Side-chain swaps in a nanobody against a MazG domain

The target was a MazG nucleotide pyrophosphohydrolase domain protein from Bacillales: MEIKDFEEWLIHFYNRRGWTDTTNFQKLGFLFEEVGELAQAIRLYEIRKDLPDSIPNDRHRIQENLYEELGDLLANVIIIANNYNISLDELINKHKHKLLKRFGS

The starting binder was a nanobody, numbered sequentially along its chain: QVQLVETGGGLVQPGGSLKLSCAASGSLVSLFGMGWYRQAPGKQRELVATMGIFGGIYSEDSVKGRFTISRDNAKNTVYLQMNSLKPEDTAVYYCNAAYPGSRFKEYWGQGTQVTVSS

Computed backbone of the complex, before any changes:
Amino acid sequence: MEIKDFEEWLIHFYNRRGWTDTTNFQKLGFLFEEVGELAQAIRLYEIRKDLPDSIPNDRHRIQENLYEELGDLLANVIIIANNYNISLDELINKHKHKLLKRFGS
Amino acid sequence: QVQLVETGGGLVQPGGSLKLSCAASGSLVSLFGMGWYRQAPGKQRELVATMGIFGGIYSEDSVKGRFTISRDNAKNTVYLQMNSLKPEDTAVYYCNAAYPGSRFKEYWGQGTQVTVSS
């Protein structure tokens, strides 16, 4: 799946549910909630990564949770950007250009 | 905690009408987007119509023009007016309340059966 296809799917998924109908500060609040969730997922991952590999299901669940929280955070960024008419391609290309200009390749 | 109770399902002939009601109770339920989903036997649950927290409305193409979602905030109740019913509309209809964000709190009612048959 191309990242552009995911962006379009995600925006449609949210629009069908009225979830883009929120204010900008509400969208910011949702982002902060997700940052908190990601922080918890990272902390659990870091605590458990040095333990013996004797509980495979727990390790799988911890890794899946990290994927989930990273995905949720990405979705929040995409929805906020969309509210300001910023496509993900534009966002990514401008950020790449900024880094190349400041630091070179 | 949000609790949702659907009413208004039943048996109706093709071309008939039904009005579904979903009474919502619980703290801050007015801050949730509300919607109707349906599930026919052997099929996945599908979105039918939604109303966002600020009143934005969406309906699936298959029901657009026939089904109308509305909300009475004073009663914490959302409605689905179903007109020109077809056998293909036969399903269990579920009310949903969802709060957008990473900590999605979503609540589902028990469902109400709608059967469209001659």
């Amino acid at each position: 799946m191309e990242i552009k296809d995911f962006e379009e799917w995600l925006i449609h998924f949210y629009n069908r549910r009225g979830w883009t109908d929120t204010t900008n500060f509400q969208k910011l609040g949702f982002l902060f909630e997700e940052v908190g969730e990601l922080a918890q997922a990272i902390r659990l991952y870091e605590i458990r990564k040095d333990l013996p590999d004797s509980i495979p299901n727990d390790r799988h669940r911890i890794q899946e949770n990290l994927y989930e929280e990273l995905g949720d955070l990405l979705a929040n960024v995409i929805i906020i950007a969309n509210n300001y008419n910023i496509s993900l391609d534009e966002l990514i290309n401008k950020h790449k250009h900024k880094l190349l200009k400041r630091f070179g390749s | 905690q949000v609790q949702l109770v659907e009413t208004g399902g039943g048996l109706v002939q093709p071309g008939g009408s039904l009005k579904l009601s979903c009474a919502a109770s619980g703290s801050l339920v007015s801050l949730f987007g509300m919607g109707w989903y349906r599930q026919a036997p052997g099929k996945q649950r599908e979105l039918v119509a939604t109303m966002g927290i600020f009143g934005g409305i969406y309906s699936e193409d298959s029901v657009k023009g026939r089904f109308t979602i509305s909300r009475d905030n004073a009663k914490n109740t959302v409605y689905l007016q179903m007109n020109s019913l077809k056998p293909e509309d036969t399903a269990v209809y579920y009310c949903n309340a969802a709060y957008p964000g990473s900590r999605f709190k979503e609540y589902w009612g028990q469902g109400t059966q709608v059967t469209v048959s001659s």

The site ran from the target's helical Arg16 and Arg17, through a loop spanning Gly18 to Thr23, to a helix bearing Phe30, Glu33, Glu34 and Glu37. The binder's framework and CDR2 met the arginines, CDR2 lay against the loop, and CDR3 reached target Trp19, Phe30 and the glutamates. All structures and outcomes here came from computation, and no affinity was measured. Each trial was compared with the reference, the best design up to that point.

The first trial, Phe54Leu in CDR2, ranked higher. Leucine packed against target Asp21, Thr22 and Thr23 as phenylalanine had, but its backbone now hydrogen bonded to Asp21, as did that of binder Gly55. In CDR3, Ser102 also gained a bond to target Glu69. The smaller side chain may have let CDR2 settle closer to the target loop. This design became the reference.

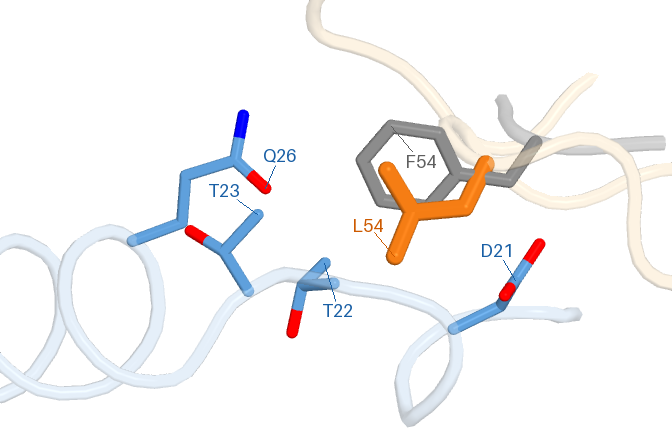
Phe54Leu beside target Asp21, Thr22 and Thr23, with the old side chain in gray, the new one in orange and target residues in blue. Here and below, any dashes link polar atoms that lie close in one sampled model; the text counts only contacts that most of the models share.

Pairing Gly33Ala in CDR1 with Gly56Arg in CDR2 was computed to be favorable. Arg56 kept the backbone bond to target Asp21 and added packing against it, plausibly helped by their opposite charges. Ala33 only grazed target Arg17, Gly18 and Trp19, and binder Ser102 lost its bond to target Glu69. Both swaps were carried forward, their separate contributions unknown.

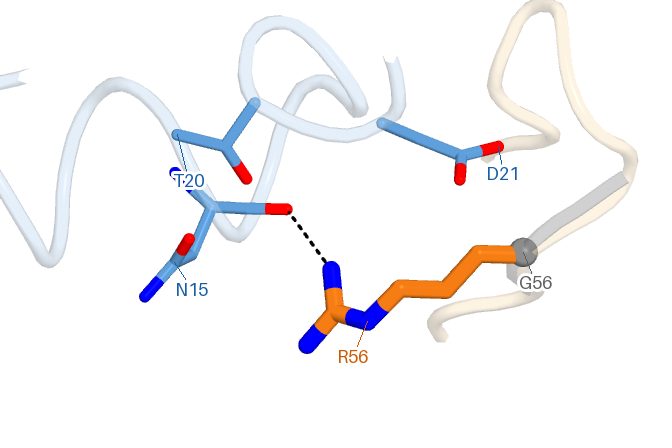
Gly56Arg near target Thr20 and Asp21.

The combination of Ala33Ser, Leu54Tyr and CDR3's Tyr99Thr ranked lower. Ser33 gained a hydrogen bond to the backbone of target Arg17, and Tyr54 gained one to target Gln26. Thr99, however, gave up the tyrosine's packing on target Phe30 and its bond to Glu33. New hydrogen bonds were no guarantee of progress, and the reference stood.

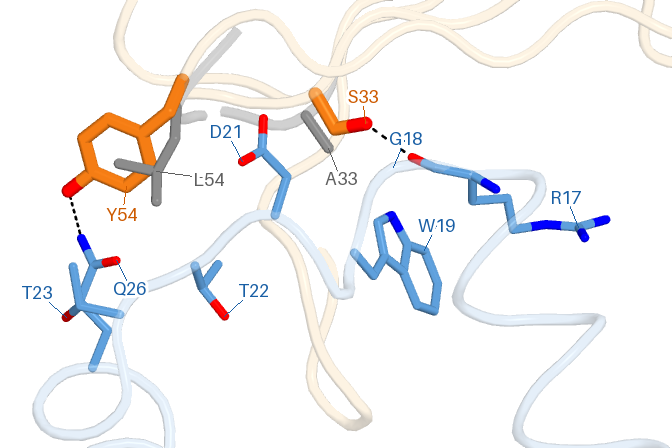
Leu54Tyr and Ala33Ser with target Arg17, Asp21 and Gln26.

Gly55Tyr and Tyr58Asn, both in CDR2, were together computed to be unfavorable. Tyr55 offered only the backbone bond to target Asp21 that glycine already made. Asn58 scarcely reached target Arg16, where the tyrosine had packed. An aromatic ring makes a good resting surface for arginine, so its removal was a likely cost.

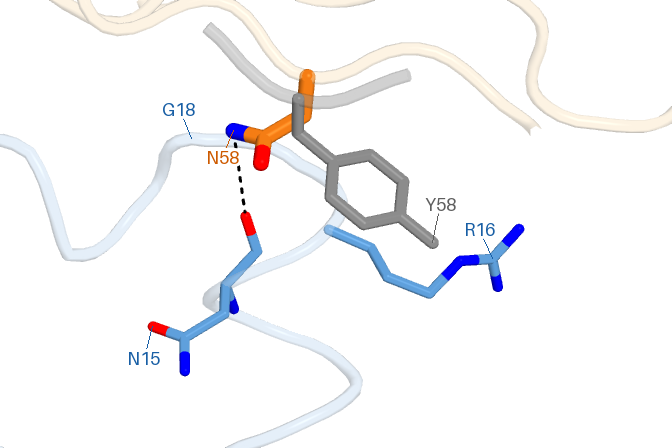
Tyr58Asn next to target Asn15 and Arg16.

A trial of Tyr58Leu with the CDR3 swaps Arg103Asn and Phe104Tyr ranked below the reference. Leucine also failed to pack on target Arg16, suggesting that hydrophobicity alone could not replace the ring. Asn103 lost the arginine's salt bridge to target Glu68. Tyr104 packed on target Trp19, where phenylalanine had lacked a steady contact, but this apparently did not compensate.

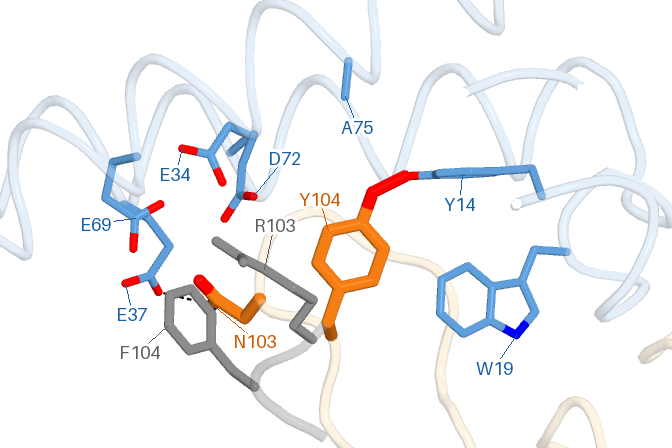
Phe104Tyr and Arg103Asn near target Trp19, Glu34 and Glu37, with the old binder superimposed on the new pose.

Ile53Tyr and Arg56His in CDR2, with Ala98Leu in CDR3, were predicted to be damaging. Tyr53 packed on target Thr22, His56 added a hydrogen bond to target Asp21, and Leu98 stayed against target Trp19. Elsewhere, binder Leu54 left target Thr23 and binder Tyr99 lost its bond to target Glu33. The bulkier residues at 53 and 98 may have displaced their neighbors.

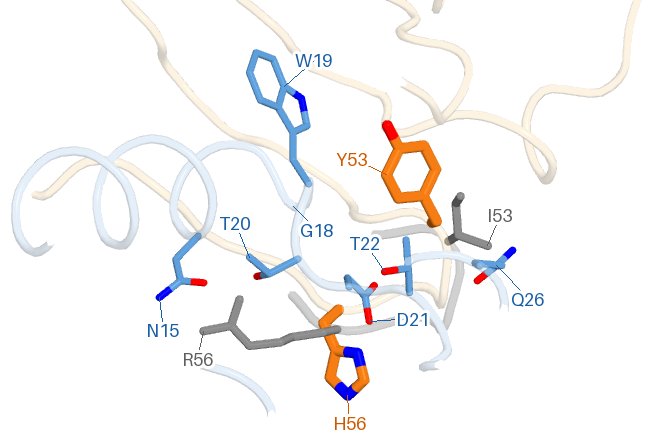
Arg56His and Ile53Tyr beside target Asp21 and Thr22.

Thr50Val in CDR2, combined with Pro100Ile and Gly101Val in CDR3, ranked far lower. Valine resembles threonine in shape but has no hydroxyl, and the hydrogen bond to the backbone of target Arg16 disappeared. Ile100 kept the proline's packing on target Trp19 and Phe30 but lost Thr22, while Val101 gained packing on target Phe30 and Glu33. Replacing both a proline and a glycine may also have disturbed the shape of CDR3.

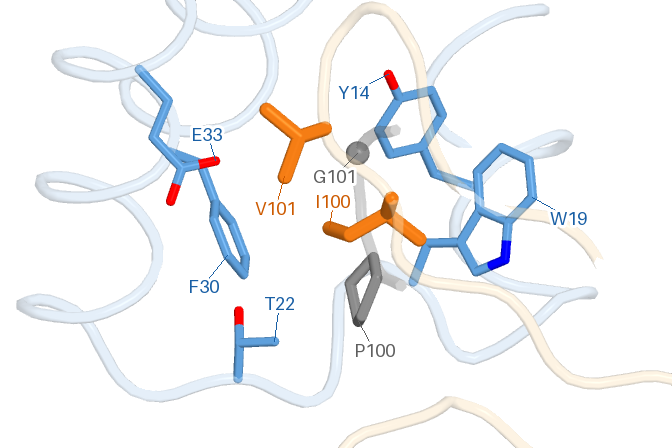
Pro100Ile and Gly101Val against target Trp19, Phe30 and Glu33.

Arg56Lys with Phe104Tyr was predicted to be tolerated, leaving the ranking about the same. Lysine preserved the positive charge, the packing and the backbone bond at target Asp21. Tyr104 again packed on target Trp19, without evident benefit. With no clear gain, neither swap was kept.

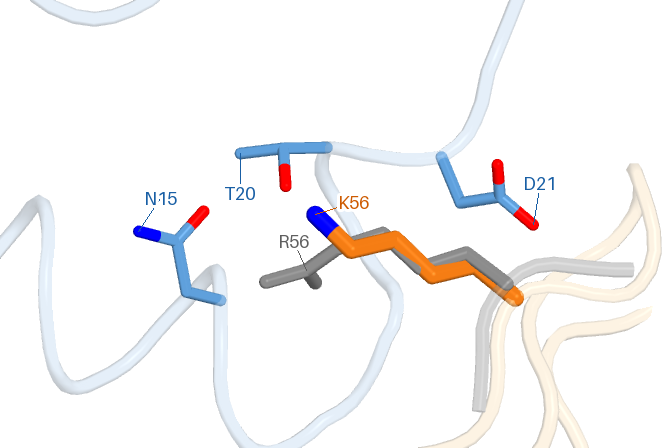
Arg56Lys near target Thr20 and Asp21.

Three CDR2 swaps, Thr50Ile, Ile53His and Tyr58Asp, were computed to be strongly unfavorable. Ile50 lost the bond to the backbone of target Arg16, and Asp58 hardly touched that arginine despite its complementary charge. His53 did gain a hydrogen bond to target Gln26. Weakening the hold on Arg16 from two sides probably outweighed it.

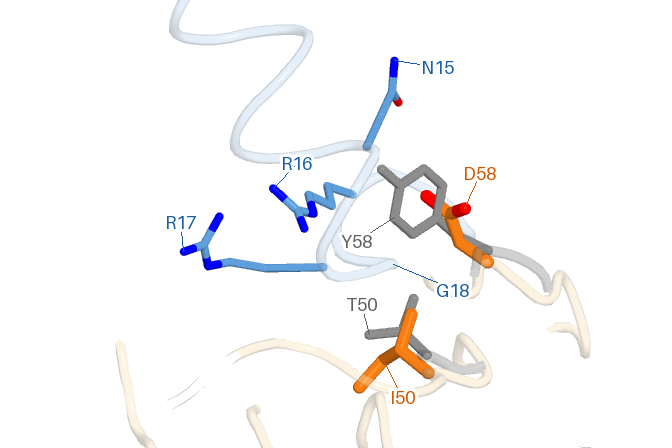
Thr50Ile and Tyr58Asp around target Arg16 and Arg17.

Tyr99Ser with Arg103Gly ranked about level with the reference and was set aside. Ser99 lost the bond to target Glu33 and most contact with Phe30. Gly103 traded the salt bridge to target Glu68 for a backbone bond to Glu34, and the binder's framework Tyr37 bonded to target Arg17. Both large side chains seemed dispensable, perhaps because other contacts compensated.

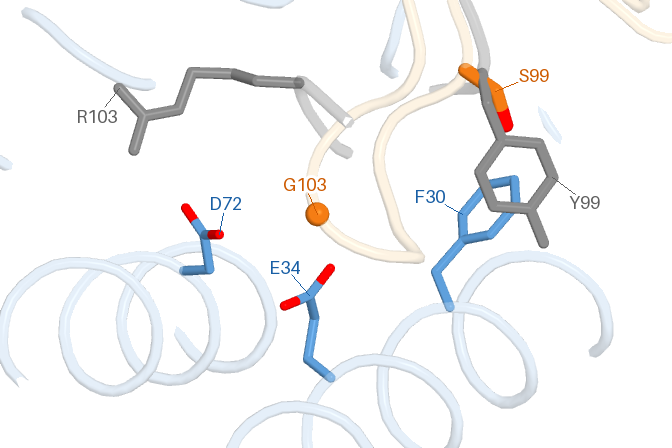
Arg103Gly and Tyr99Ser near target Phe30 and Glu34, with the old binder overlaid on the new pose.

The pair Tyr99Ile and Phe104Asn was computed to be neutral. Isoleucine retained packing on target Phe30 without the bond to Glu33, and Asn104 merely brushed target Glu37 and Glu69. Binder Tyr37 again bonded to target Arg17. Neither CDR3 position appeared to need an aromatic ring, and the reference was unchanged.

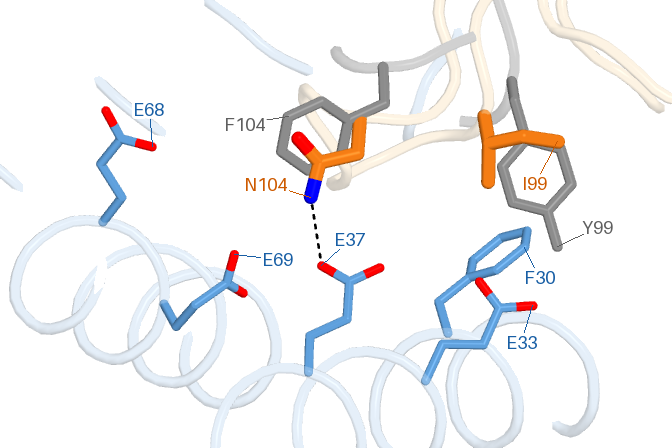
Tyr99Ile and Phe104Asn with target Phe30, Glu37 and Glu69.

Gly101Arg alone ranked about the same. Glycine had made little contact, whereas arginine packed on target Glu33 and formed a salt bridge with it, and binder Arg103 gained one with target Glu69. Binder Tyr99 lost its own bond to target Glu33, so the glutamate may simply have changed partners. The swap was not adopted.

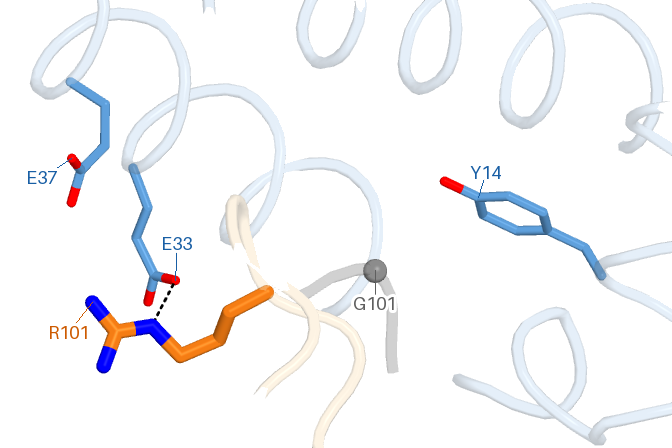
Gly101Arg near target Glu33 and Glu37.

Gly52Glu, a single swap in CDR2, was predicted to be severely damaging. Glycine had sat in light contact with target Gly18 and Asp21, and the variant yielded no reliable binding pose, so its contacts could not be read. There may have been no room for a side chain, or CDR2 may have needed glycine's backbone flexibility.

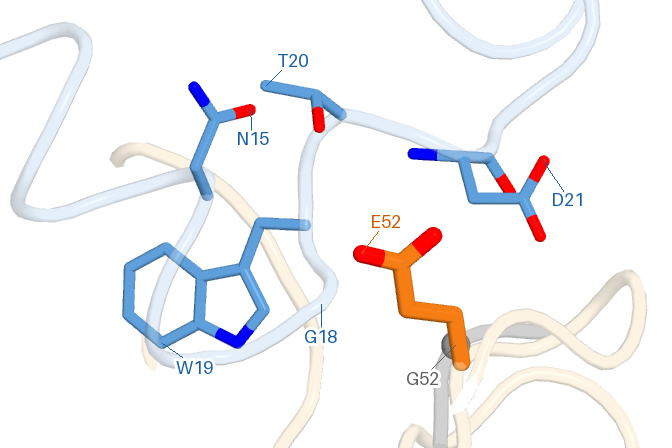
Gly52Glu beside target Gly18 and Asp21.

Tyr99Phe with Gly101Lys made little difference to the ranking and was not retained. Phe99 still packed on target Phe30 but lacked the hydroxyl to bond with Glu33. Lys101 formed salt bridges with target Glu33, Glu34 and Glu37, and binder Ser102 and Arg103 gained polar contacts too. Exposed charge pairs compete with water, which might explain why they brought so little.

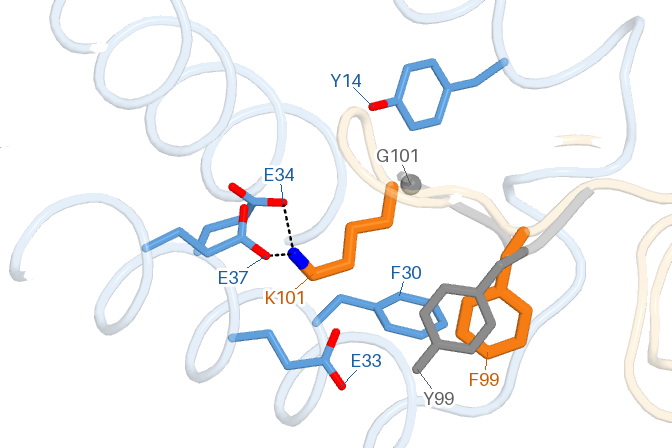
Gly101Lys and Tyr99Phe facing target Phe30, Glu33, Glu34 and Glu37.

Ala33Leu, Thr50Trp and Phe104His together ranked much lower. Trp50 kept a bond to the backbone of target Arg16 and packed across Arg16, Arg17 and Gly18. Leu33 also pressed on target Gly18, and His104 on target Trp19. These added contacts did not explain the drop, though crowding near Gly18 was a possibility.

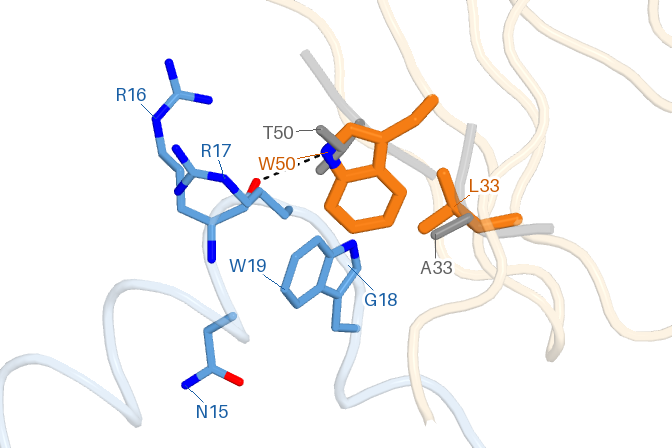
Thr50Trp and Ala33Leu against target Arg16, Arg17 and Gly18.

Tyr99Thr with Arg103Gly was predicted to be tolerated, with no gain to carry forward. Thr99 only skimmed target Trp19 and Phe30, Gly103 again exchanged its salt bridge for a backbone bond to target Glu34, and binder Pro100 gained packing on target Tyr14. This suggested that Tyr99Thr alone had not caused the decline when it accompanied Ala33Ser and Leu54Tyr.

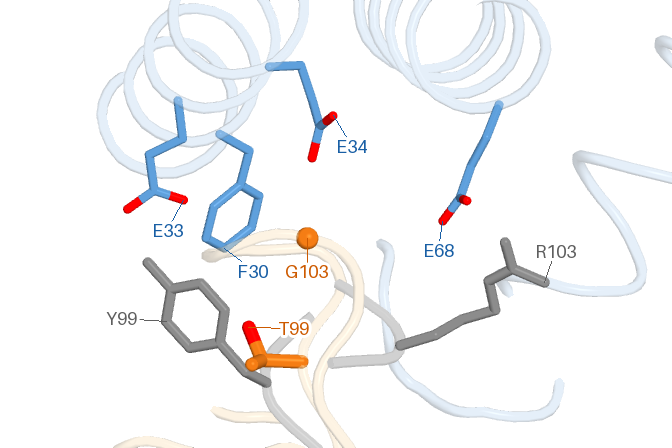
Tyr99Thr and Arg103Gly with target Phe30, Glu34 and Glu68.

Gly52Arg with Leu54Ile was computed to be highly unfavorable. No trustworthy pose emerged to compare with the leucine's hold on target Asp21, Thr22 and Thr23. Ile54 may have contributed, but both charges had now fared badly at position 52, pointing to space or backbone shape as the likelier problem.

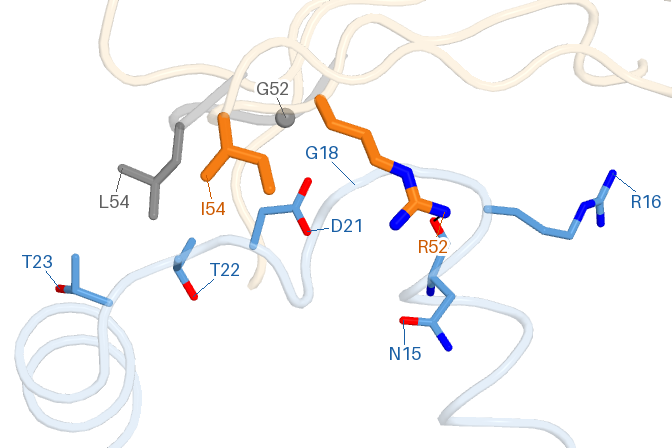
Gly52Arg and Leu54Ile near target Gly18, Asp21 and Thr22.

Combining Tyr99Thr, Gly101Arg and Phe104Tyr was predicted to be advantageous. Thr99 withdrew from target Phe30 and Glu33, and Arg101 took over both, packing on the ring and forming a salt bridge with the acid. Tyr104 only grazed target Glu33. Binder Pro100 shifted from target Phe30 to Tyr14, binder Ala98 gained a backbone bond to target Trp19, and binder Ile53 packed on target Thr22. Each swap had appeared in a neutral trial, so they probably cooperated, perhaps with the smaller Thr99 making room for Arg101. All three entered the reference.

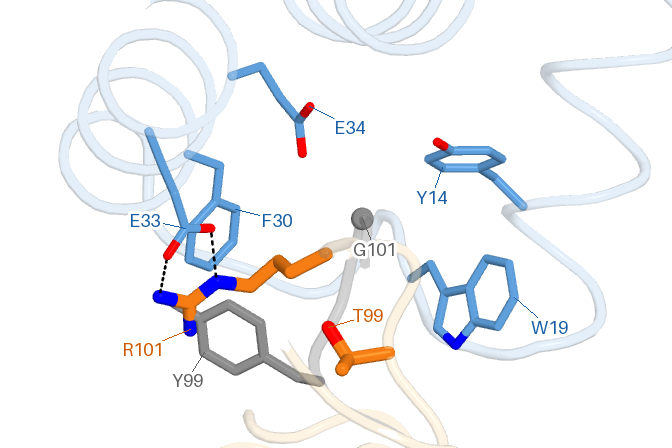
Gly101Arg and Tyr99Thr beside target Trp19, Phe30 and Glu33.

Thr50Ser, Arg56Gly and CDR3's Ser102Tyr ranked lower than this new reference. Ser50 kept the bond to the backbone of target Arg16 but no longer packed on that residue, and Gly56 lost the packing on target Asp21. Tyr102 gave up the serine's hydrogen bonds to target Glu34 and Glu37, while binder Arg103 lost its salt bridge to target Glu33. Gains elsewhere apparently did not offset these scattered losses.

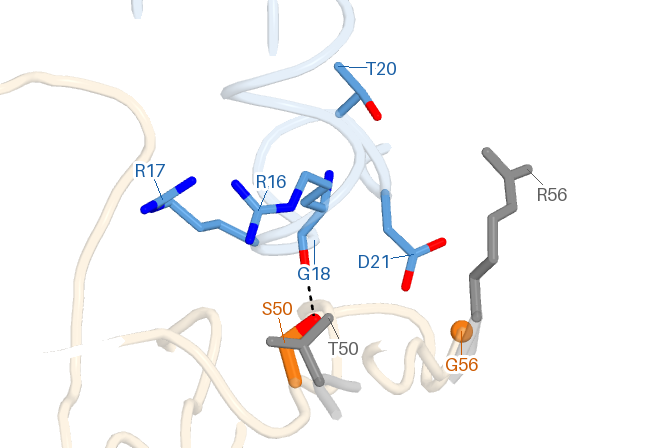
Thr50Ser and Arg56Gly with target Arg16, Arg17 and Asp21.

The best design carried Gly33Ala, Phe54Leu, Gly56Arg, Tyr99Thr, Gly101Arg and Phe104Tyr, had a confidently predicted interface, and ranked far above the start: QVQLVETGGGLVQPGGSLKLSCAASGSLVSLFAMGWYRQAPGKQRELVATMGILGRIYSEDSVKGRFTISRDNAKNTVYLQMNSLKPEDTAVYYCNAATPRSRYKEYWGQGTQVTVSS

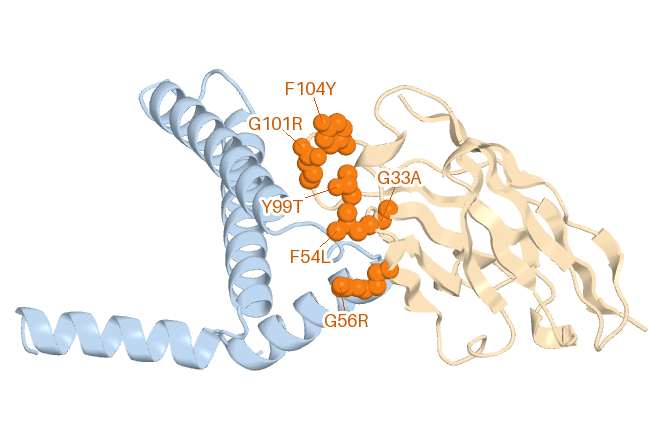
The whole final complex, with the target in pale blue, the binder in pale orange and side chains that differ from the start as orange spheres.

The predictions favored a binder that surrounded target Arg16 with a small hydroxyl-bearing Thr50, an aromatic Tyr58, and the framework's Leu47 and acidic Glu60. Every trial altering position 50 or 58 ranked lower, although always alongside other swaps. Along target Asp21 to Thr23, they favored backbone hydrogen bonds from binder positions 54 to 56, with leucine at 54 and a long, positive side chain at 56.

In CDR3, the favored arrangement placed compact Ala98 and Pro100 against target Trp19, and Arg101, Ser102 and Arg103 toward the target's glutamates, with Arg101 also covering target Phe30. Positions 99 and 104 accepted varied side chains, and positive charge at 101 helped only in combination with Thr99 and Tyr104. The predictions argued against replacing binder Gly52, putting hydrophobic or bulky residues at position 50, removing the ring at 58, or expecting an extra hydrogen bond or salt bridge to improve a design by itself.